# Fitting a minibinder to a charged face of a response regulator

This site on a Natrialbaceae response regulator mixes exposed leucines and prolines with charged, mostly acidic side chains. A binder must cover the nonpolar surface while compensating polar groups for the water they lose.

Target sequence: MDGPKDIGNVLLVEDNPGDIRLTEELFNEAGGHSTIHAVTDGGEALDFIQQRNGHEDAPHPDLILIDWHLPKMSGGEILDEAREAADLSDVPLVVLTGSGAGVERIRKEVEAADKVLTKPIDPDEFPSTIESL

Starting 82-residue minibinder: SRKERVRRRKEILRDFLESLEKEVNKAGDEELAKRFFELREEAIEEAREMEKKGGGRRLFFRLIRILHAFYEEAREARRRRQ

In silico complex, binder last:
């Protein structure tokens, strides 16, 4: 198995600065050439995906990591709106949650999500999780 | 490099501690604040040990799990007061 894949452009929707930096560190440890585009709320995430309101030059994401519990909008609501506004069929969707108890419920509510992970992301499992996408 | 990894890990710990302090303050729970102070002091000491001894990856991620669990507890405490 070669090292971790180059994912390209990652859209990270996360409002906790510590989790943003931790996620960047996980990608850095995995050794790929990924560019992390962090946004802190659902409106900005939708603007990034739709390339509007200051995000006109945003790349099409190759992976979306989205926190389920964001202020104002859930990760599911953001994903539903994003899919109505853009073609994301080629984009792996990973939902992050702070509660292990919520993972099962989230899987039932967001059938289209490729993975649901509990935070903090397990650094030993992260590379294989990313490669499986 | 190893030096750069230790620096980044210390920055991550700092960001988590700052975020956690804000959540603890918003919760307004005195017992939680006392536990945060103790945890903060322990995290600082462990960060110093990481620097001296060439940074333990396992120690770093163990600290992250502890800080993250406490963060979720602080967020839950804040929700109960709202």
């Amino acid at each position: 198995m070669d090292g971790p894949k180059d994912i390209g452009n990652v859209l990270l929707v996360e409002d906790n600065p510590g989790d943003i930096r931790l996620t960047e560190e996980l990608f850095n440890e995995a050794g790929g050439h990924s560019t992390i585009h962090a946004v802190t709320d659902g409106g900005e995430a939708l603007d990034f995906i739709q390339q509007r309101n200051g995000h006109e030059d945003a790349p099409h994401p190759d992976l979306i990591l989205i926190d389920w519990h964001l202020p104002k909008m859930s990760g599911g609501e953001i994903l539903d709106e994003a899919r109505e506004a853009a073609d994301l069929s080629d984009v792996p969707l990973v939902v992050l949650t702070g509660s292990g108890a919520g993972v099962e419920r989230i899987r039932k509510e967001v059938e289209a999500a490729d993975k649901v992970l509990t935070k903090p992301i397990d650094p030993d499992e992260f590379p294989s999780t990313i490669e499986s996408l | 490099s190893r030096k750069e990894r230790v620096r980044r890990r210390k920055e991550i710990l700092r960001d988590f501690l700052e975020s956690l302090e804000k959540e603890v303050n918003k919760a307004g729970d005195e017992e939680l604040a006392k536990r945060f102070f103790e945890l903060r002091e322990e995290a600082i000491e462990e960060a110093r040990e990481m620097e001296k001894k060439g940074g333990g990856r396992r120690l770093f991620f163990r600290l992250i799990r502890i800080l993250h669990a406490f963060y979720e507890e602080a967020r839950e405490a804040r929700r109960r007061r709202q």

All structures and binding effects here are computational predictions, not experimental measurements. The binder meets the target through helices 1 and 3, and each mutant is built on, and compared with, the best so far, called the working design.

## S19Y

Binder Ser19, in helix 1, only grazes target Asn16, Pro17 and Gly18. The predicted effect of S19Y on binding is positive. Tyrosine rests against target Asp15, Asn16 and Pro17 and hydrogen-bonds to that aspartate, so its longer reach probably helps. It joins the working design.

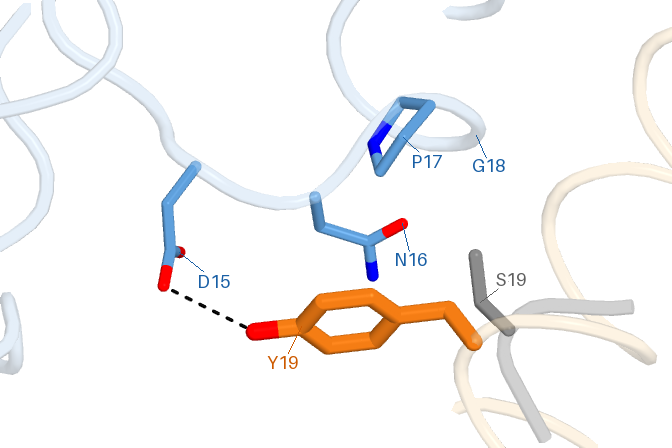
S19Y, with the old side chain gray, the new one orange, and target Asp15, Asn16, Pro17 and Gly18 blue. In every panel, a dashed line is a polar contact in that particular model; a bond that most other predictions lack is treated as absent in the text.

## R9N

Binder Arg9, in helix 1, forms a salt bridge with target Glu29. The R9N mutant's modelled grip is far looser than before. Asparagine makes no lasting contact, probably being too short, and the binder loses packing against target Leu22 and Leu26. Arginine stays.

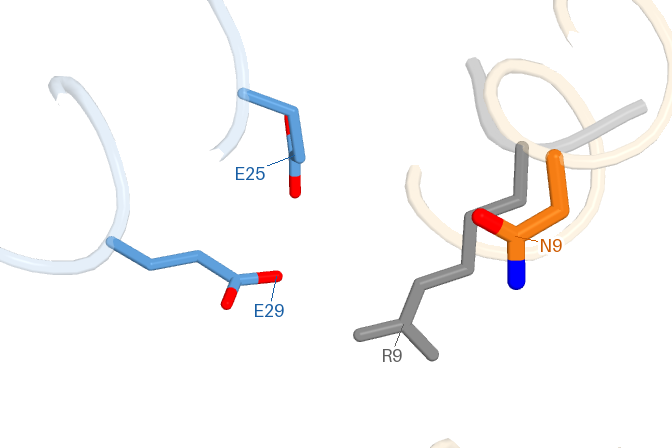
R9N beside target Glu25 and Glu29.

## H68Y, E72T and R75Y

In helix 3, binder His68 hydrogen-bonds to target Asp19 and lies against Lys119 and Pro120. Binder Glu72 and Arg75 touch target Gly98 and His69, respectively. Together, the changes make for a much worse predicted binder and are discarded. Binder Tyr68 keeps histidine's contacts, but the other two positions largely disengage. No single change can be blamed.

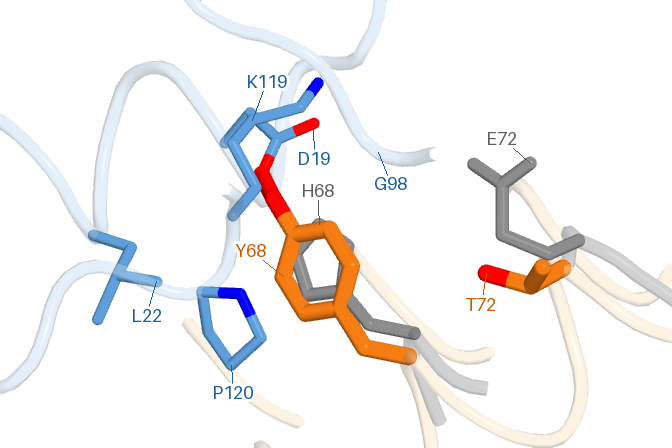
H68Y and E72T near target Asp19, Gly98, Lys119 and Pro120.

## I66K and E72D

In helix 3, binder Ile66 has no stable target partner, while Glu72 touches target Gly98. In this mutant, computed recognition of the target improves. Binder Asp72 adds hydrogen bonds to target Ser99, including its backbone, whereas binder Lys66 finds no partner. The shorter acid may fit this loop better, though its contribution is not isolated. Both changes carry forward.

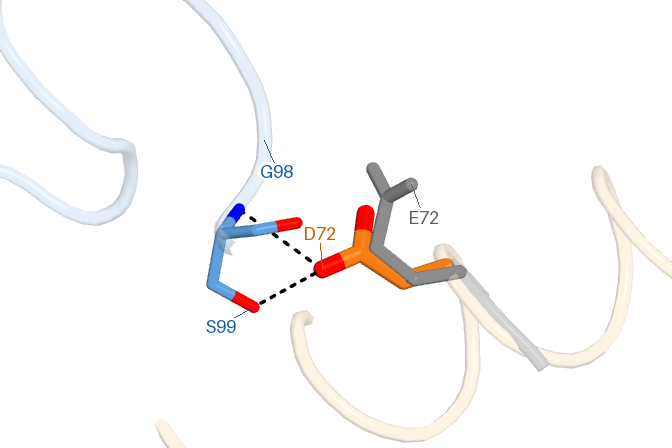
E72D beside target Gly98 and Ser99.

## E11N, D15E and Y19F

In helix 1, binder Glu11 and Asp15 form salt bridges with target Arg21, and binder Tyr19 hydrogen-bonds to the target's own Asp15. The combined effect on predicted binding is strongly negative. Binder Glu15 keeps its bridge, but Asn11 disengages and Phe19 packs without a hydrogen bond. Either polar loss could contribute, and none of the changes is kept.

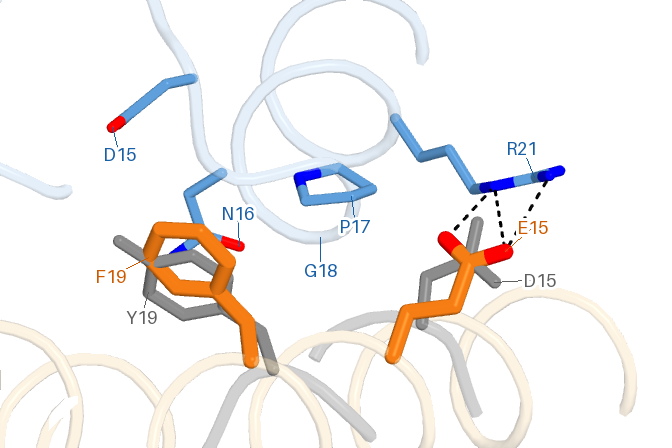
Y19F and D15E near target Asp15, Asn16, Pro17 and Arg21.

## R57K

Binder Arg57, in helix 3, bridges target Glu29 and Asp124 and touches Pro123. The R57K mutant's grip is expected to be looser. Lysine keeps target Asp124 and Pro123 but loses Glu29, suggesting that arginine's broad guanidinium group spans two acids better than a single amine can. Arginine remains.

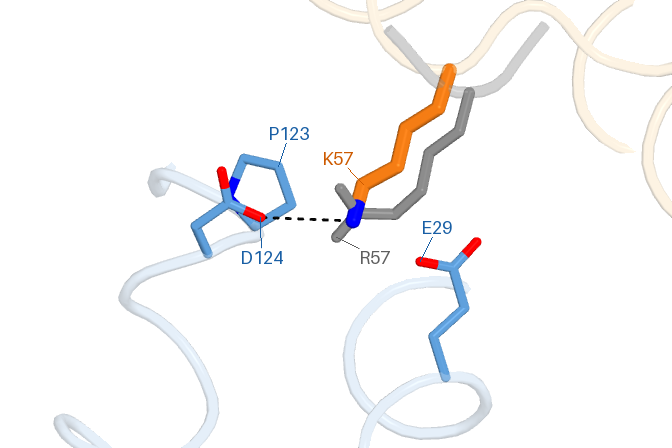
R57K with target Glu29, Pro123 and Asp124.

## H68T

Binder His68 sits against target Lys119 and Pro120 while hydrogen-bonding to Asp19. Against the target, H68T makes for a far worse predicted binder and is dropped. Threonine retains only the lysine contact, and distant binder Arg9 loses both its salt bridges. A poor local fit may shift how the whole binder sits.

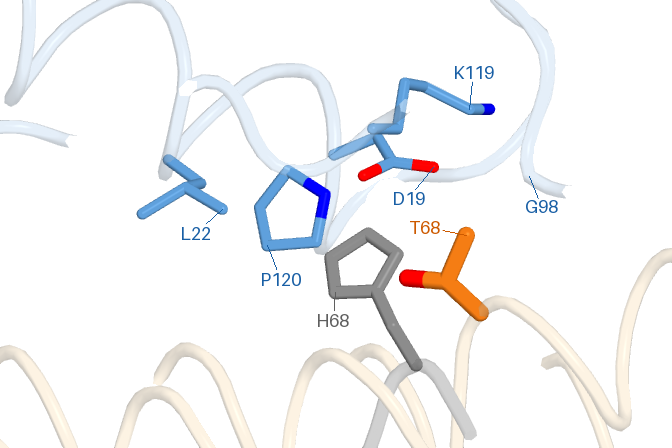
H68T near target Asp19, Lys119 and Pro120.

## F16S

Binder Phe16, in helix 1, covers target Gly18 and Asp19. In the F16S mutant, predicted recognition is about equal to that of the working design. Serine merely brushes target Asn16 and Gly18, so the ring's packing apparently contributes little overall. The working design keeps phenylalanine.

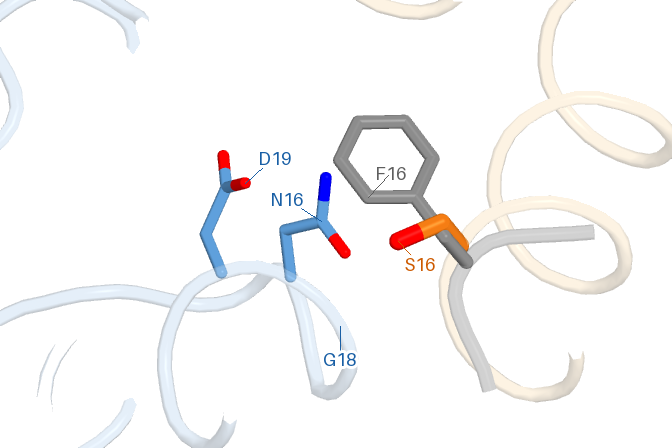
F16S beside target Asn16, Gly18 and Asp19.

## H68Q

Glutamine now replaces binder His68, the partner of target Asp19, Lys119 and Pro120. The computed effect on binding is strongly negative. Glutamine preserves the hydrogen bond and packing, so local contacts do not explain the result, although binder Arg9 again loses its bridges. Histidine's particular ring shape may matter, and it stays.

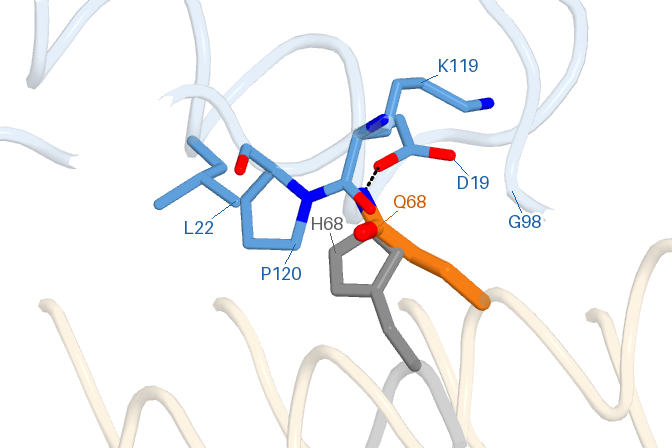
H68Q with target Asp19, Lys119 and Pro120.

## D15L and H68T

Binder Asp15 pairs with target Arg21, and binder His68 with target Asp19. This mutant's predicted grip is much looser, and it is set aside. Leucine lies against target Pro17, Gly18 and Arg21 without a salt bridge, while threonine scarcely reaches the target. H68T is already costly alone, so leucine's effect is unclear.

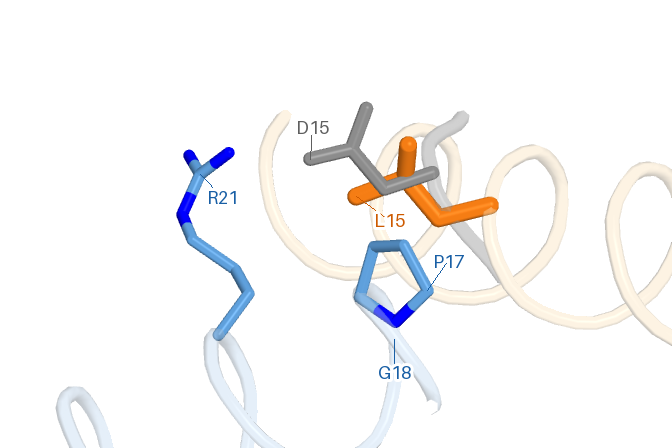
D15L beside target Pro17, Gly18 and Arg21.

## Y19H and R79Q

Binder Tyr19 contacts target Asp15, Asn16 and Pro17, while binder Arg79, in helix 3, has no lasting partner. The pair makes for a much worse modelled binder and is not kept. Histidine loses both the hydrogen bond and the packing with target Asp15, a plausible cause, although R79Q cannot be excluded.

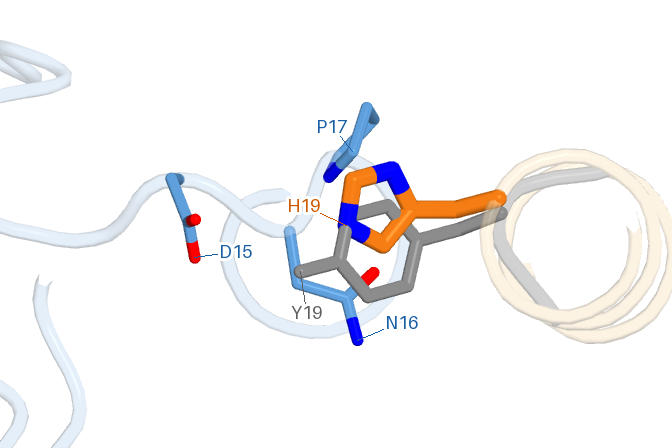
Y19H near target Asp15, Asn16 and Pro17.

## R65V and H68Y

Binder Arg65 and His68 both touch target Pro120, and the histidine also meets target Asp19 and Lys119. Predicted recognition is far poorer than in the working design, which stands. Those contacts survive, but binder Phe61 trades target Leu26 and Glu29 for the loop from Pro120 to Asp122. The bulkier tyrosine may displace helix 3, though valine could also contribute.

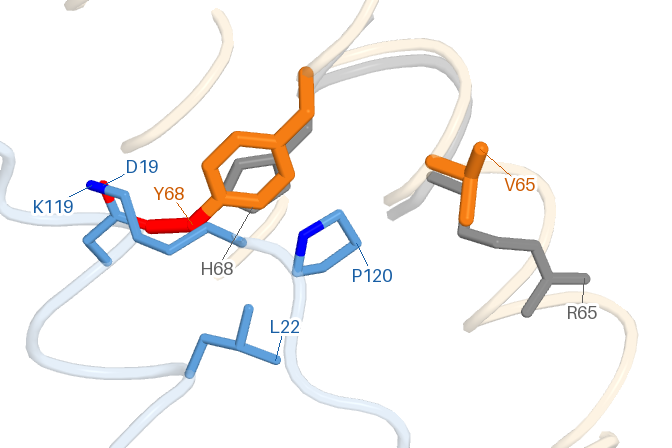
H68Y and R65V with target Asp19, Leu22, Lys119 and Pro120.

## R9Y, L13I and R65Y

Binder Arg9 bridges target Glu25 and Glu29, binder Leu13 has no persistent target contact, and binder Arg65 touches target Pro120. The predicted effect on binding is positive, and all three changes enter the working design. Binder Tyr9 rests on target Glu25 and binder Tyr65 on target Pro120, while the isoleucine remains unengaged. Aromatic packing may make up for the lost salt bridges, but the credit cannot be divided.

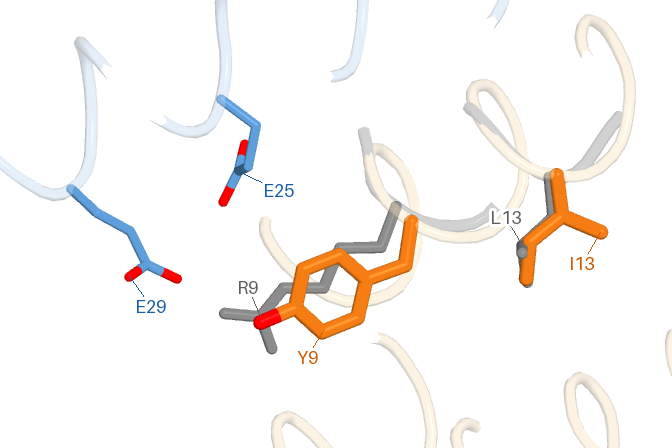
R9Y and L13I with target Glu25 and Glu29.

## E11P, F60E and D72Y

Binder Glu11, Phe60 and Asp72 engage target Arg21, Leu22 and the Gly98–Ser99 loop, respectively. The mutant's computed grip is far looser, and it is discarded. Proline forfeits a salt bridge, glutamate leaves the leucine, and tyrosine swaps the hydrogen bonds to target Ser99 for one to Lys119. Any of these could hurt, as could proline's tendency to disrupt helices.

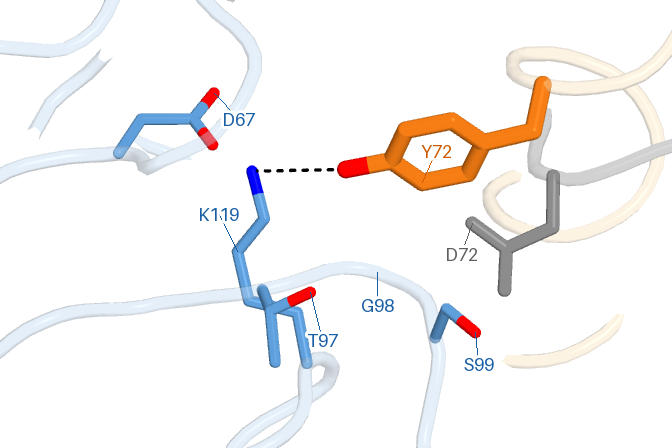
D72Y near target Gly98, Ser99 and Lys119.

## D15V, R57L and R75L

Binder Asp15 pairs with target Arg21, binder Arg57 with target Glu29 and Asp124, and binder Arg75 touches target His69. These changes make for a far worse predicted binder and are dropped. Binder Val15 and Leu57 still pack against the target, while Leu75 loses contact. Nonpolar packing probably cannot repay the missing salt bridges here.

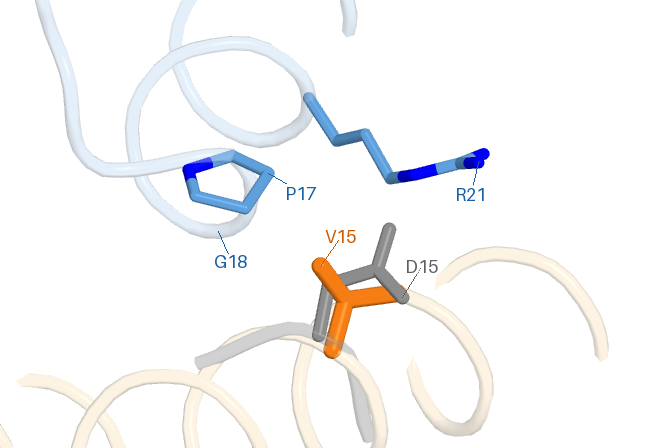
D15V beside target Pro17, Gly18 and Arg21.

## Y19H, R57A and I64L

Binder Tyr19 hydrogen-bonds to target Asp15, binder Arg57 bridges target Glu29 and Asp124, and binder Ile64 touches target Leu22 and Pro120. Modelled recognition is much poorer than in the working design, which is retained. Leucine keeps isoleucine's contacts, but histidine loses the aspartate and alanine disengages, making those two the likelier causes.

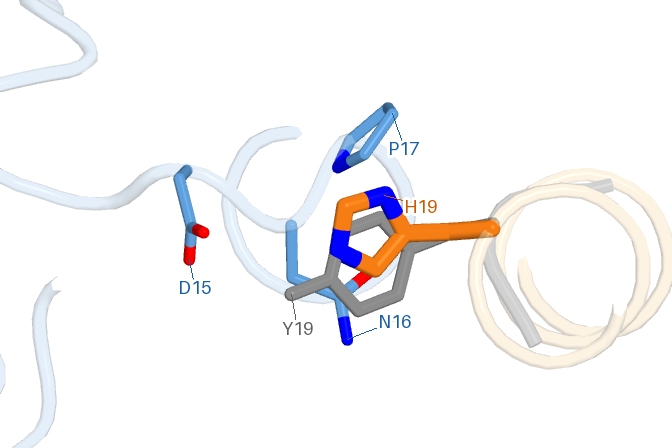
Y19H with target Asp15, Asn16 and Pro17.

## What this target wants

The best design overall carries R9Y, L13I, S19Y, R65Y, I66K and E72D. It is predicted to bind far better than the start, with a confidently modelled interface.

Final sequence: SRKERVRRYKEIIRDFLEYLEKEVNKAGDEELAKRFFELREEAIEEAREMEKKGGGRRLFFRLIYKLHAFYDEAREARRRRQ

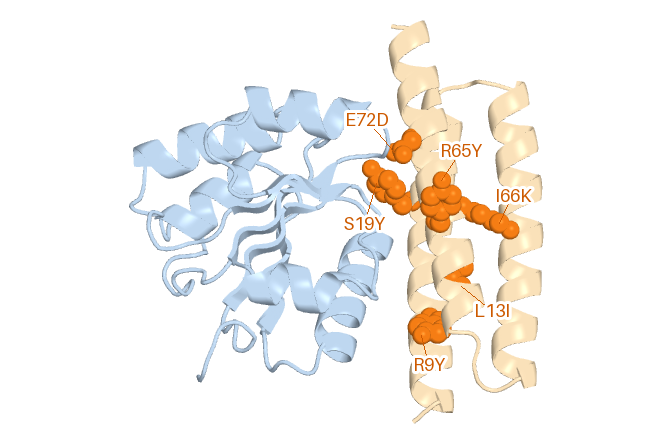
The final complex, with the target pale blue, the binder pale orange and side chains that differ from the start as orange spheres.

On binder helix 1, the predictions favor Tyr19, whose ring and hydroxyl engage the target's Asp15 loop. They also favor acids at binder positions 11 and 15 facing target Arg21, though that evidence comes from combined changes. Binder position 9 appears to need reach more than charge, while position 16 tolerates serine.

On helix 3, they favor Arg57 between two target acids, and His68, for which a hydrogen bond alone seems no substitute. Binder Phe60, Phe61 and Ile64 cover the target's leucines and prolines. Binder Tyr65 against target Pro120 and binder Asp72 beside target Ser99 are favored too, each as part of a group of changes.

The predictions argue against replacing binder His68, shortening Arg57 or putting asparagine at position 9. More tentatively, they disfavor removing the binder's Tyr19 hydroxyl, placing an acid against target Leu22, or introducing proline into helix 1.